The target was a putative Se/S carrier protein-like domain-containing protein from Clostridium, and the starting binder was a three-helix minibinder of 87 residues.

Target sequence: MKKSSGEYLMVFPCYSKAMLIYNKLMEKGCKVNFISTPCEITLGCSYSIRFNEENFEIVKSELKINNIKAKSVYKIVLQDNKEAYQLIKG
Starting binder sequence: NERRLRRRIDSLFKQSRELASILNDGKVPKEKLDKYLRKINKLFKELKKAEKEAKKLGSEELLEMVRLVIEFVRIVRRYWERAKANN

Folding the sequences together gives this model.
């Protein structure tokens, strides 16, 4: 049975767009993580930002302000005590 | 060359994220704060060298990357300076 972890993962088309958003969020004191996109999501090298749902609206706002679109958005769920990714947008 | 510079920028970014992680753990002894600030300042110097190399190569991509890492290190340094001031 899948349970929500309360966290989201946004995948970006390139390194610098992911970094720009990450830097903006860090400047505002938002707790976000910059990570390599999990292999189960993509076979290529890409980068993602992981954050708690409490920050979702702030992240969405920063994307709009900077005219950046995420390639895809996932909800992080727990399946059999392991993290799994549920596509929300993409 | 561009490939070597890219790997160096990525390595410096990784090191700066590690320093941010150490502060977030909240277990830094007061006597080590100056040591970590010196490490951050050293990272800043290395990034300025990488920025000059990116300009010399004429690579707009690498220049954008290194400038974003510089901005991140500036943010991390601000957090560490705040941590020192609160002690």

The structures and the outcomes alike were computed, by modelling each complex and judging its interface; nothing was measured at the bench, so whether any of these designs binds is unknown.

The starting design was the first baseline. Its helices 1 and 3 lay against a target surface built from a helix (Y15 to K28), the loop after it (G29 to V32) and neighboring strands (N33 to S36, and Y47). From binder helix 1, F13 reached into a mostly hydrophobic patch formed by target Y15, M19, Y22 and F34, with D10 hydrogen-bonded to Y15 and R17 resting on F34. From binder helix 3, E64, M65, L68, V69, F72 and I75 ran along the target helix from S16 to E27. The backbone of L68 also formed a hydrogen bond to target N23, and the side chain of Y79 formed one to the backbone of target M26. Binder E71 sat near target E27, a pairing of like charges.

The first variant carried M65I+L68I, both on binder helix 3. In the baseline, M65 touched target Y15, while L68 covered S16, M19 and L20. The variant ranked worse, so the baseline was kept. The model did not settle on a reliable placement, and new contacts could not be read. One possible reason is shape: isoleucine is branched close to the backbone and may fit the target helix less well than the original side chains.

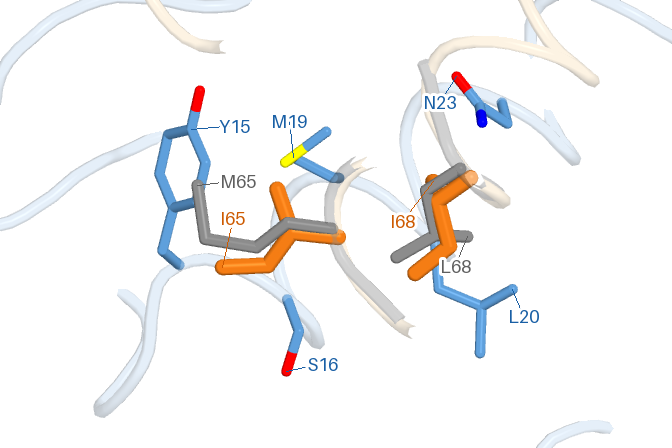
Binder edits M65I and L68I beside target Y15, S16, M19, L20 and N23, with the old side chains in gray, the new ones in orange and the target residues in blue. Each close-up shows one of several predicted models, with close polar atoms joined by dashes; some don't hold up in repeat predictions, and the text doesn't count them.

The next variant, L68F+Y79D, again changed L68, which lay on S16, M19 and L20, and also Y79, whose side chain was hydrogen-bonded to the backbone of target M26. The pair was computed to be unfavorable, and the baseline stood. No trustworthy arrangement emerged for either new residue. Aspartate is much shorter than tyrosine and charged, which may have cost the contact at M26, but the two edits cannot be separated.

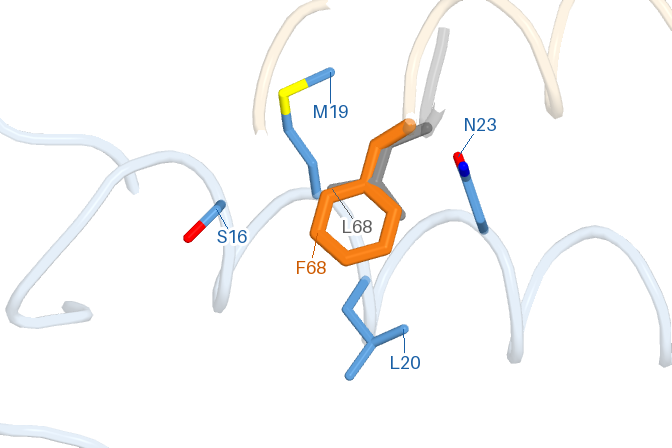
Binder edit L68F beside target S16, M19, L20 and N23.

E64V+L68F paired the same leucine change with one at E64, a helix 3 residue resting on target S16. This variant also ranked worse than the unchanged baseline, and its placement was too uncertain to give contacts. Valine cannot offer the polar side of S16 a hydrogen bond, and phenylalanine is bulkier than leucine; either could have contributed.

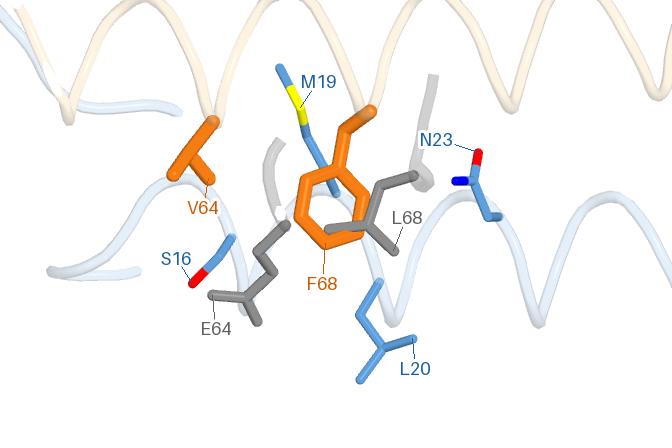
Binder edits E64V and L68F beside target S16, M19, L20 and N23.

In F13V+I75Y, one edit fell on each binder helix at the interface. F13 filled the patch of Y15, M19, Y22 and F34, and I75 lay farther along the target helix on N23, M26 and E27. Together the edits were predicted to be harmful, and the baseline did not change. The modelled pose was unreliable. Valine is far smaller than phenylalanine and would probably leave part of the patch uncovered, though the larger tyrosine at 75 may have mattered as well.

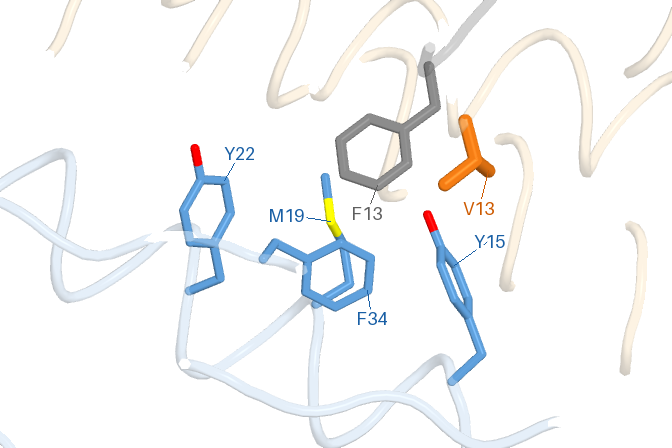
Binder edit F13V beside target Y15, M19, Y22 and F34.

F13M+R17Y kept a sizeable side chain at position 13 and placed an aromatic ring at 17, where arginine had touched only F34. It was predicted to be neutral overall, ranking about level with the baseline, which was retained. The binder shifted on the target. M13 held Y15 and M19 but not Y22 or F34, while Y17 lay on F34, I35 and Y47 and gained a hydrogen bond to S36. F72 picked up M19 but let go of M26, and E64 and V69 lost their contacts with S16 and M19. The new aromatic contacts probably offset those losses.

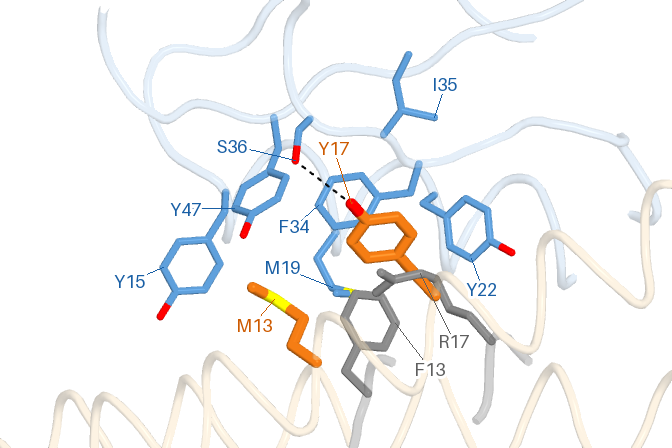
Binder edits F13M and R17Y beside target Y15, M19, Y22, F34, I35, S36 and Y47.

L68F+F72Y+Y79L altered three helix 3 residues: L68 on S16, M19 and L20, F72 on Y22, N23 and M26, and Y79 with its hydrogen bond to the backbone of M26. No clear gain or loss was predicted, and the baseline carried on. The pose moved again. F68 now met Y15, M19, F34 and Y47; Y72 touched M19, Y22 and F34 and formed a hydrogen bond to Y22; L79 kept only hydrophobic contact with M26. Binder N24 gained a hydrogen bond to the backbone of V32, but D10 lost its bond to Y15, and F13 came away from Y15 and Y22. The aromatic edits seem to have exchanged one set of contacts for another.

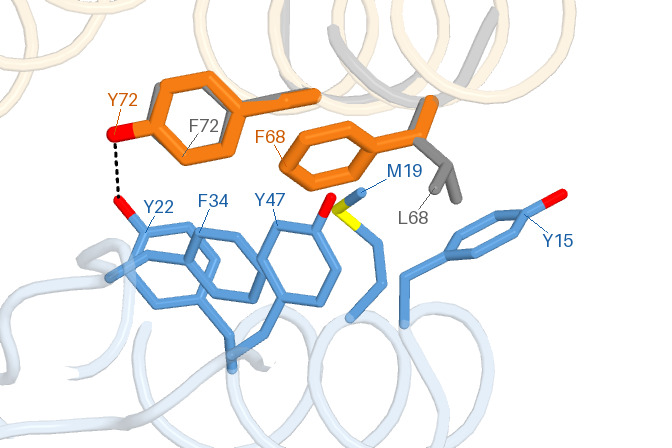
Binder edits L68F and F72Y beside target Y15, M19, Y22, F34 and Y47, with the old binder laid onto the new pose.

The same three positions were changed in L68Q+F72W+Y79F. Here leucine became polar, phenylalanine became the larger tryptophan, and tyrosine lost the hydroxyl group it needs for a side-chain hydrogen bond. The variant ranked worse, leaving the baseline in place, and its contacts could not be assigned with any confidence. A polar glutamine facing M19 and L20 is one plausible cost, but nothing isolates it from the other two edits.

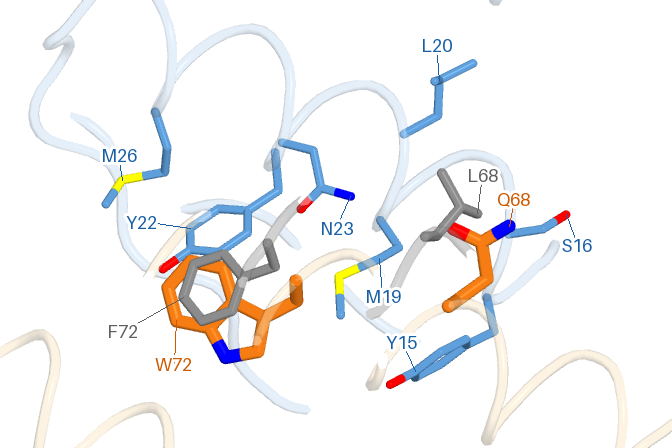
Binder edits L68Q and F72W beside target Y15, S16, M19, L20, Y22, N23 and M26.

D10F+F13W enlarged two neighboring positions on helix 1. D10 had been hydrogen-bonded to Y15, and F13 occupied the patch between Y15, M19, Y22 and F34. A loss was predicted, so the baseline remained. The variant had no dependable docked position. The patch may lack room for this much added aromatic bulk, and phenylalanine at 10 cannot replace aspartate's hydrogen bond.

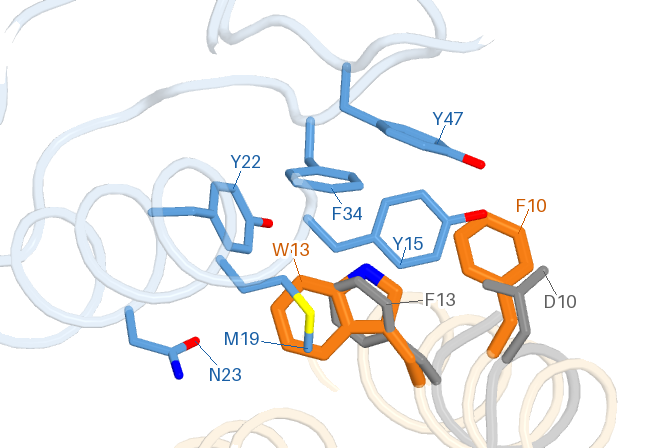
Binder edits D10F and F13W beside target Y15, M19, Y22, N23, F34 and Y47.

D10L+F13T+I75P replaced the hydrogen-bonding D10, the aromatic F13 and the hydrophobic I75, which touched N23, M26 and E27. The combination was computed to be unfavorable and was not carried forward. Again the model was unsure where the binder sat. Proline disrupts helices, and position 75 lies within one, so that edit is a strong suspect, though the small, polar T13 could also have hurt.

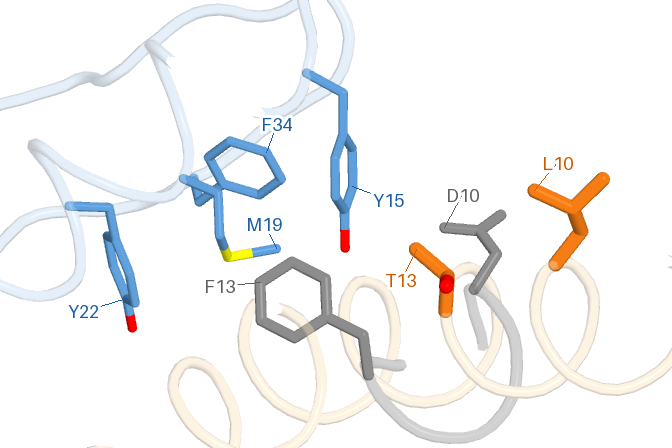
Binder edits D10L and F13T beside target Y15, M19, Y22 and F34.

A single edit, N24Q, came next. N24 lay on helix 1 near the target's loop but made no steady contact with it. This variant ranked better and became the new baseline. Q24 reached M26, C30 and K31, though only lightly. The longer side chain may simply have brought a polar group closer to the loop; contacts this light do not fully explain the gain.

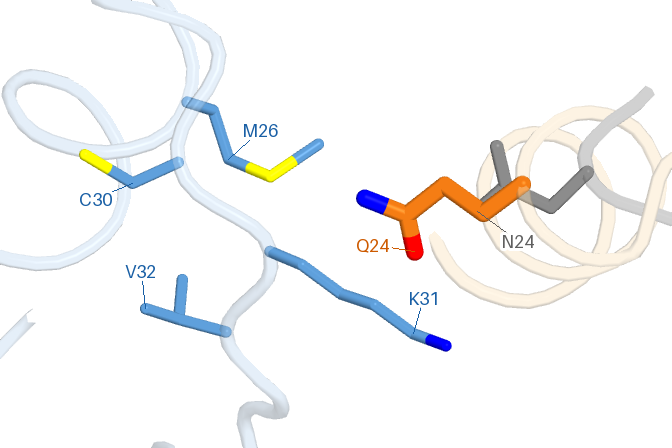
Binder edit N24Q beside target M26, C30, K31 and V32.

D10N+F13H returned to the Y15 end of the interface. In this baseline D10 both touched Y15 and hydrogen-bonded to it, and F13 still covered Y15, M19, Y22 and F34. The edits were predicted to be harmless but brought no improvement, so the baseline held. N10 made only slight contact with Y15, whereas H13 formed its own hydrogen bond to Y15 and kept M19 and F34, giving up Y22. V69 lost M19, and F72 lost N23. Histidine, both aromatic and polar, probably made up for part of what was lost.

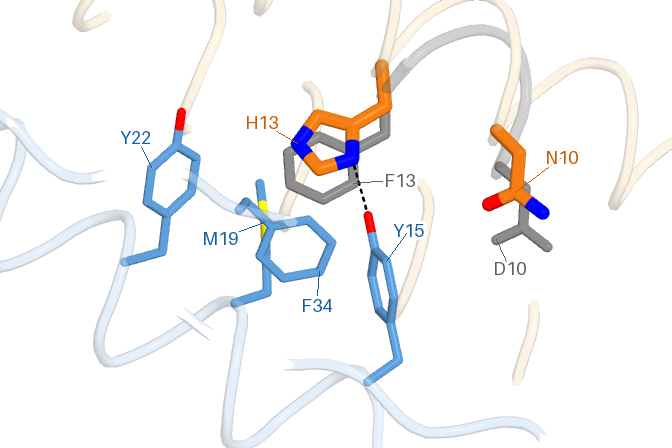
Binder edits D10N and F13H beside target Y15, M19, Y22 and F34.

D10W+F13V+L68H changed three contact residues at once: D10 at Y15, F13 in its patch, and L68 on S16, M19 and L20. This variant ranked far worse, and the baseline was untouched. Its pose was too doubtful to interpret. Smaller or more polar side chains at 13 and 68 would be expected to weaken hydrophobic contact around M19, but the share of each edit is unknown.

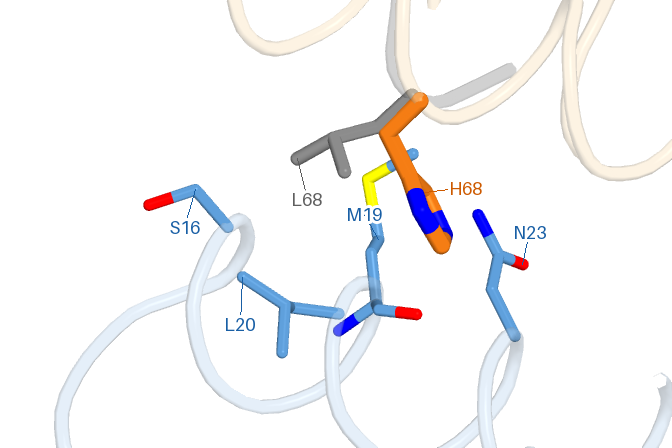
Binder edit L68H beside target S16, M19, L20 and N23, with the variant laid onto the earlier design's pose.

F72R was tested alone. F72 sat on helix 3 against Y22, N23 and M26. The large predicted loss therefore belongs to this edit, and the baseline kept its phenylalanine. No firm placement was found for R72. A long, positively charged side chain is probably hard to accommodate beside Y22 and M26.

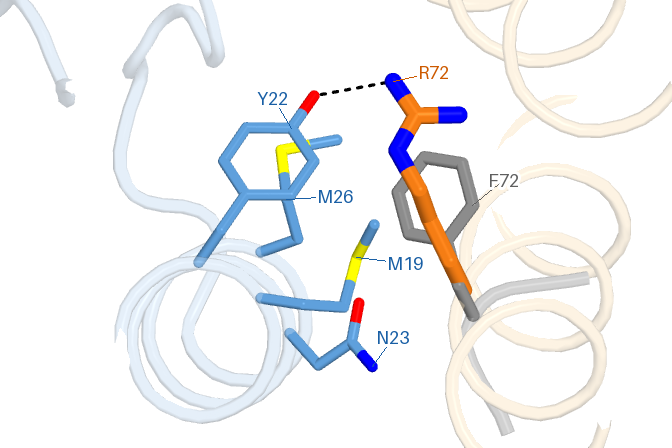
Binder edit F72R beside target M19, Y22, N23 and M26.

F72S, also a lone edit, put a small polar residue at the same place on Y22, N23 and M26. It was predicted to be helpful and became the baseline. S72 gave up the contacts with Y22 and M26 and formed a hydrogen bond to N23. Elsewhere, the side chains of R17 and Y79 gained hydrogen bonds to the backbones of F34 and E27. Serine is small and uncharged, so it may suit the polar N23 without crowding its neighbors.

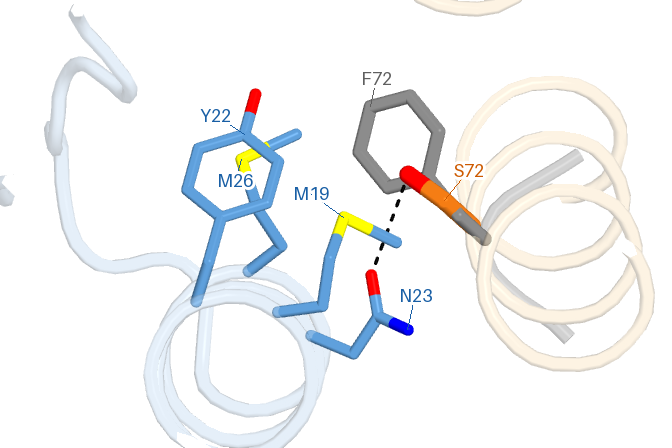
Binder edit F72S beside target M19, Y22, N23 and M26.

R17Q+D34E+I75T combined edits on all three helices. R17 touched Y22 and F34 and was hydrogen-bonded to the backbone of F34; D34, on helix 2, had no steady contact with the target; I75 lay on N23, M26 and E27. The variant ranked better than its parent and replaced it as the baseline. Q17 kept all of arginine's contacts, E34 still met nothing on the target, and T75 kept M26 and E27 but not N23. Binder D25 gained a salt bridge with target K31, while F13 lost Y15 and S72 lost its bond to N23. The new pairing of opposite charges may have helped, but credit cannot be divided among the edits.

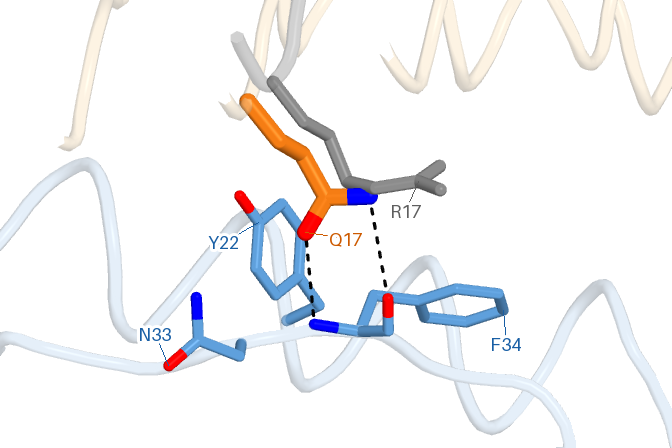
Binder edit R17Q beside target Y22, N33 and F34.

K14Y+A20I placed larger side chains on helix 1. K14 had no steady contact with the target, and A20 only grazed M26. A further gain was predicted, and this variant became the baseline. Y14 lay on F34, and I20 made fuller contact with M26. Q17 added a hydrogen bond to Y22 and contact with N33, and E64 gained a hydrogen bond to S16, at the cost of V69's contact with M19. The added aromatic and hydrophobic surface probably suited F34 and M26, though the edits were not tested separately.

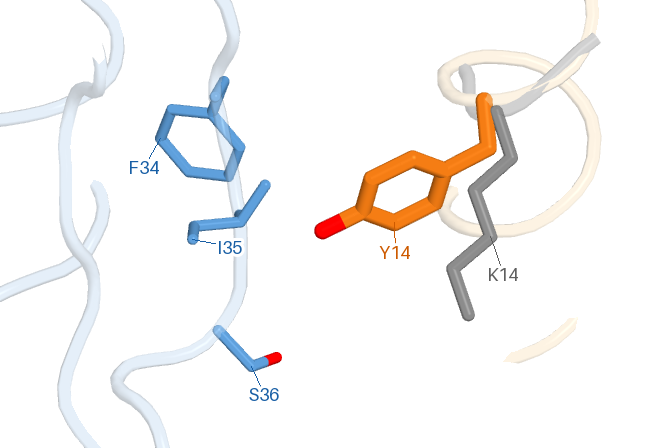
Binder edit K14Y beside target F34, I35 and S36.

Q17M+L68F changed one central residue on each contacting helix. Q17 was hydrogen-bonded to Y22 and to the backbone of F34 and also touched N33; L68 lay on S16 and M19, its backbone bonded to N23. The variant ranked far worse, and the baseline was retained. Its modelled position was not reliable. Methionine cannot replace glutamine's side-chain hydrogen bonds, a likely cost, although L68F may have added to it.

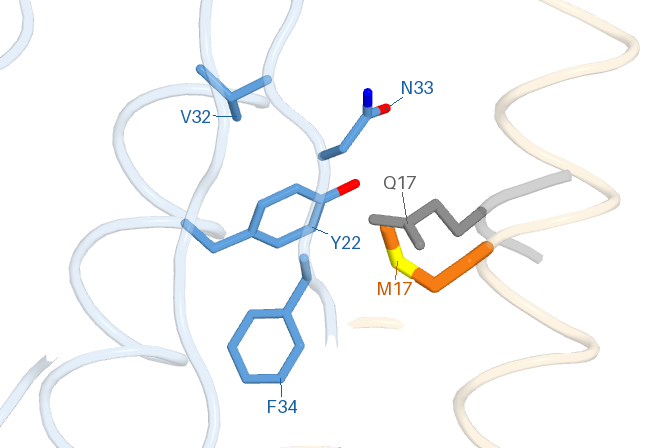
Binder edit Q17M beside target Y22, V32, N33 and F34.

The best design overall was thus the K14Y+A20I variant, which also carried N24Q, F72S, R17Q, D34E and I75T. It ranked far better than the starting design, and its modelled interface was confident.

Final binder sequence: NERRLRRRIDSLFYQSQELISILQDGKVPKEKLEKYLRKINKLFKELKKAEKEAKKLGSEELLEMVRLVIESVRTVRRYWERAKANN

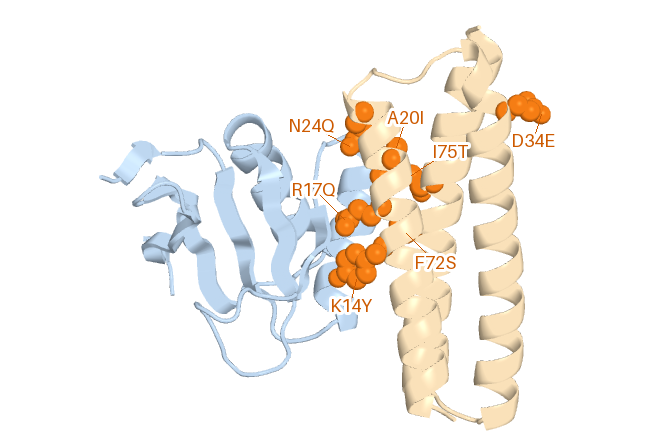
The whole final complex, with the target in pale blue, the binder in pale orange and the side chains that differ from the start as orange spheres.

Taken together, the predictions favored a binder whose helix 1 covers the target's hydrophobic patch and whose helix 3 follows the target helix. Position 13 is best left as phenylalanine, over M19, Y22 and F34: methionine and histidine held level in combinations, while every variant with valine, threonine or tryptophan there ranked worse. Tyrosine at 14 and isoleucine at 20 look suitable for F34 and M26, though they were tested only together. Position 17 appears to want an uncharged side chain able to hydrogen-bond near Y22 and F34; glutamine did this in the best design, and methionine appeared only in a losing pair. Near the loop, glutamine at 24 was favored on its own, and D25 offers a negative charge to K31.

On helix 3, leucine at 68 is the safest choice, since no replacement ranked better, although none was tried alone. Position 72 gave the clearest lesson: small, polar serine was favored and charged arginine strongly disfavored, each as a single edit. Threonine at 75 belonged to a successful combination, whereas proline there risks breaking the helix. Keeping E64 near S16, M65 on Y15 and tyrosine at 79, where it can bond to the backbone around M26, is also sensible, since no edit at these positions brought a gain. What the predictions advise against is charge placed beside Y22 and M26, and, less certainly, lost hydrophobic cover around M19.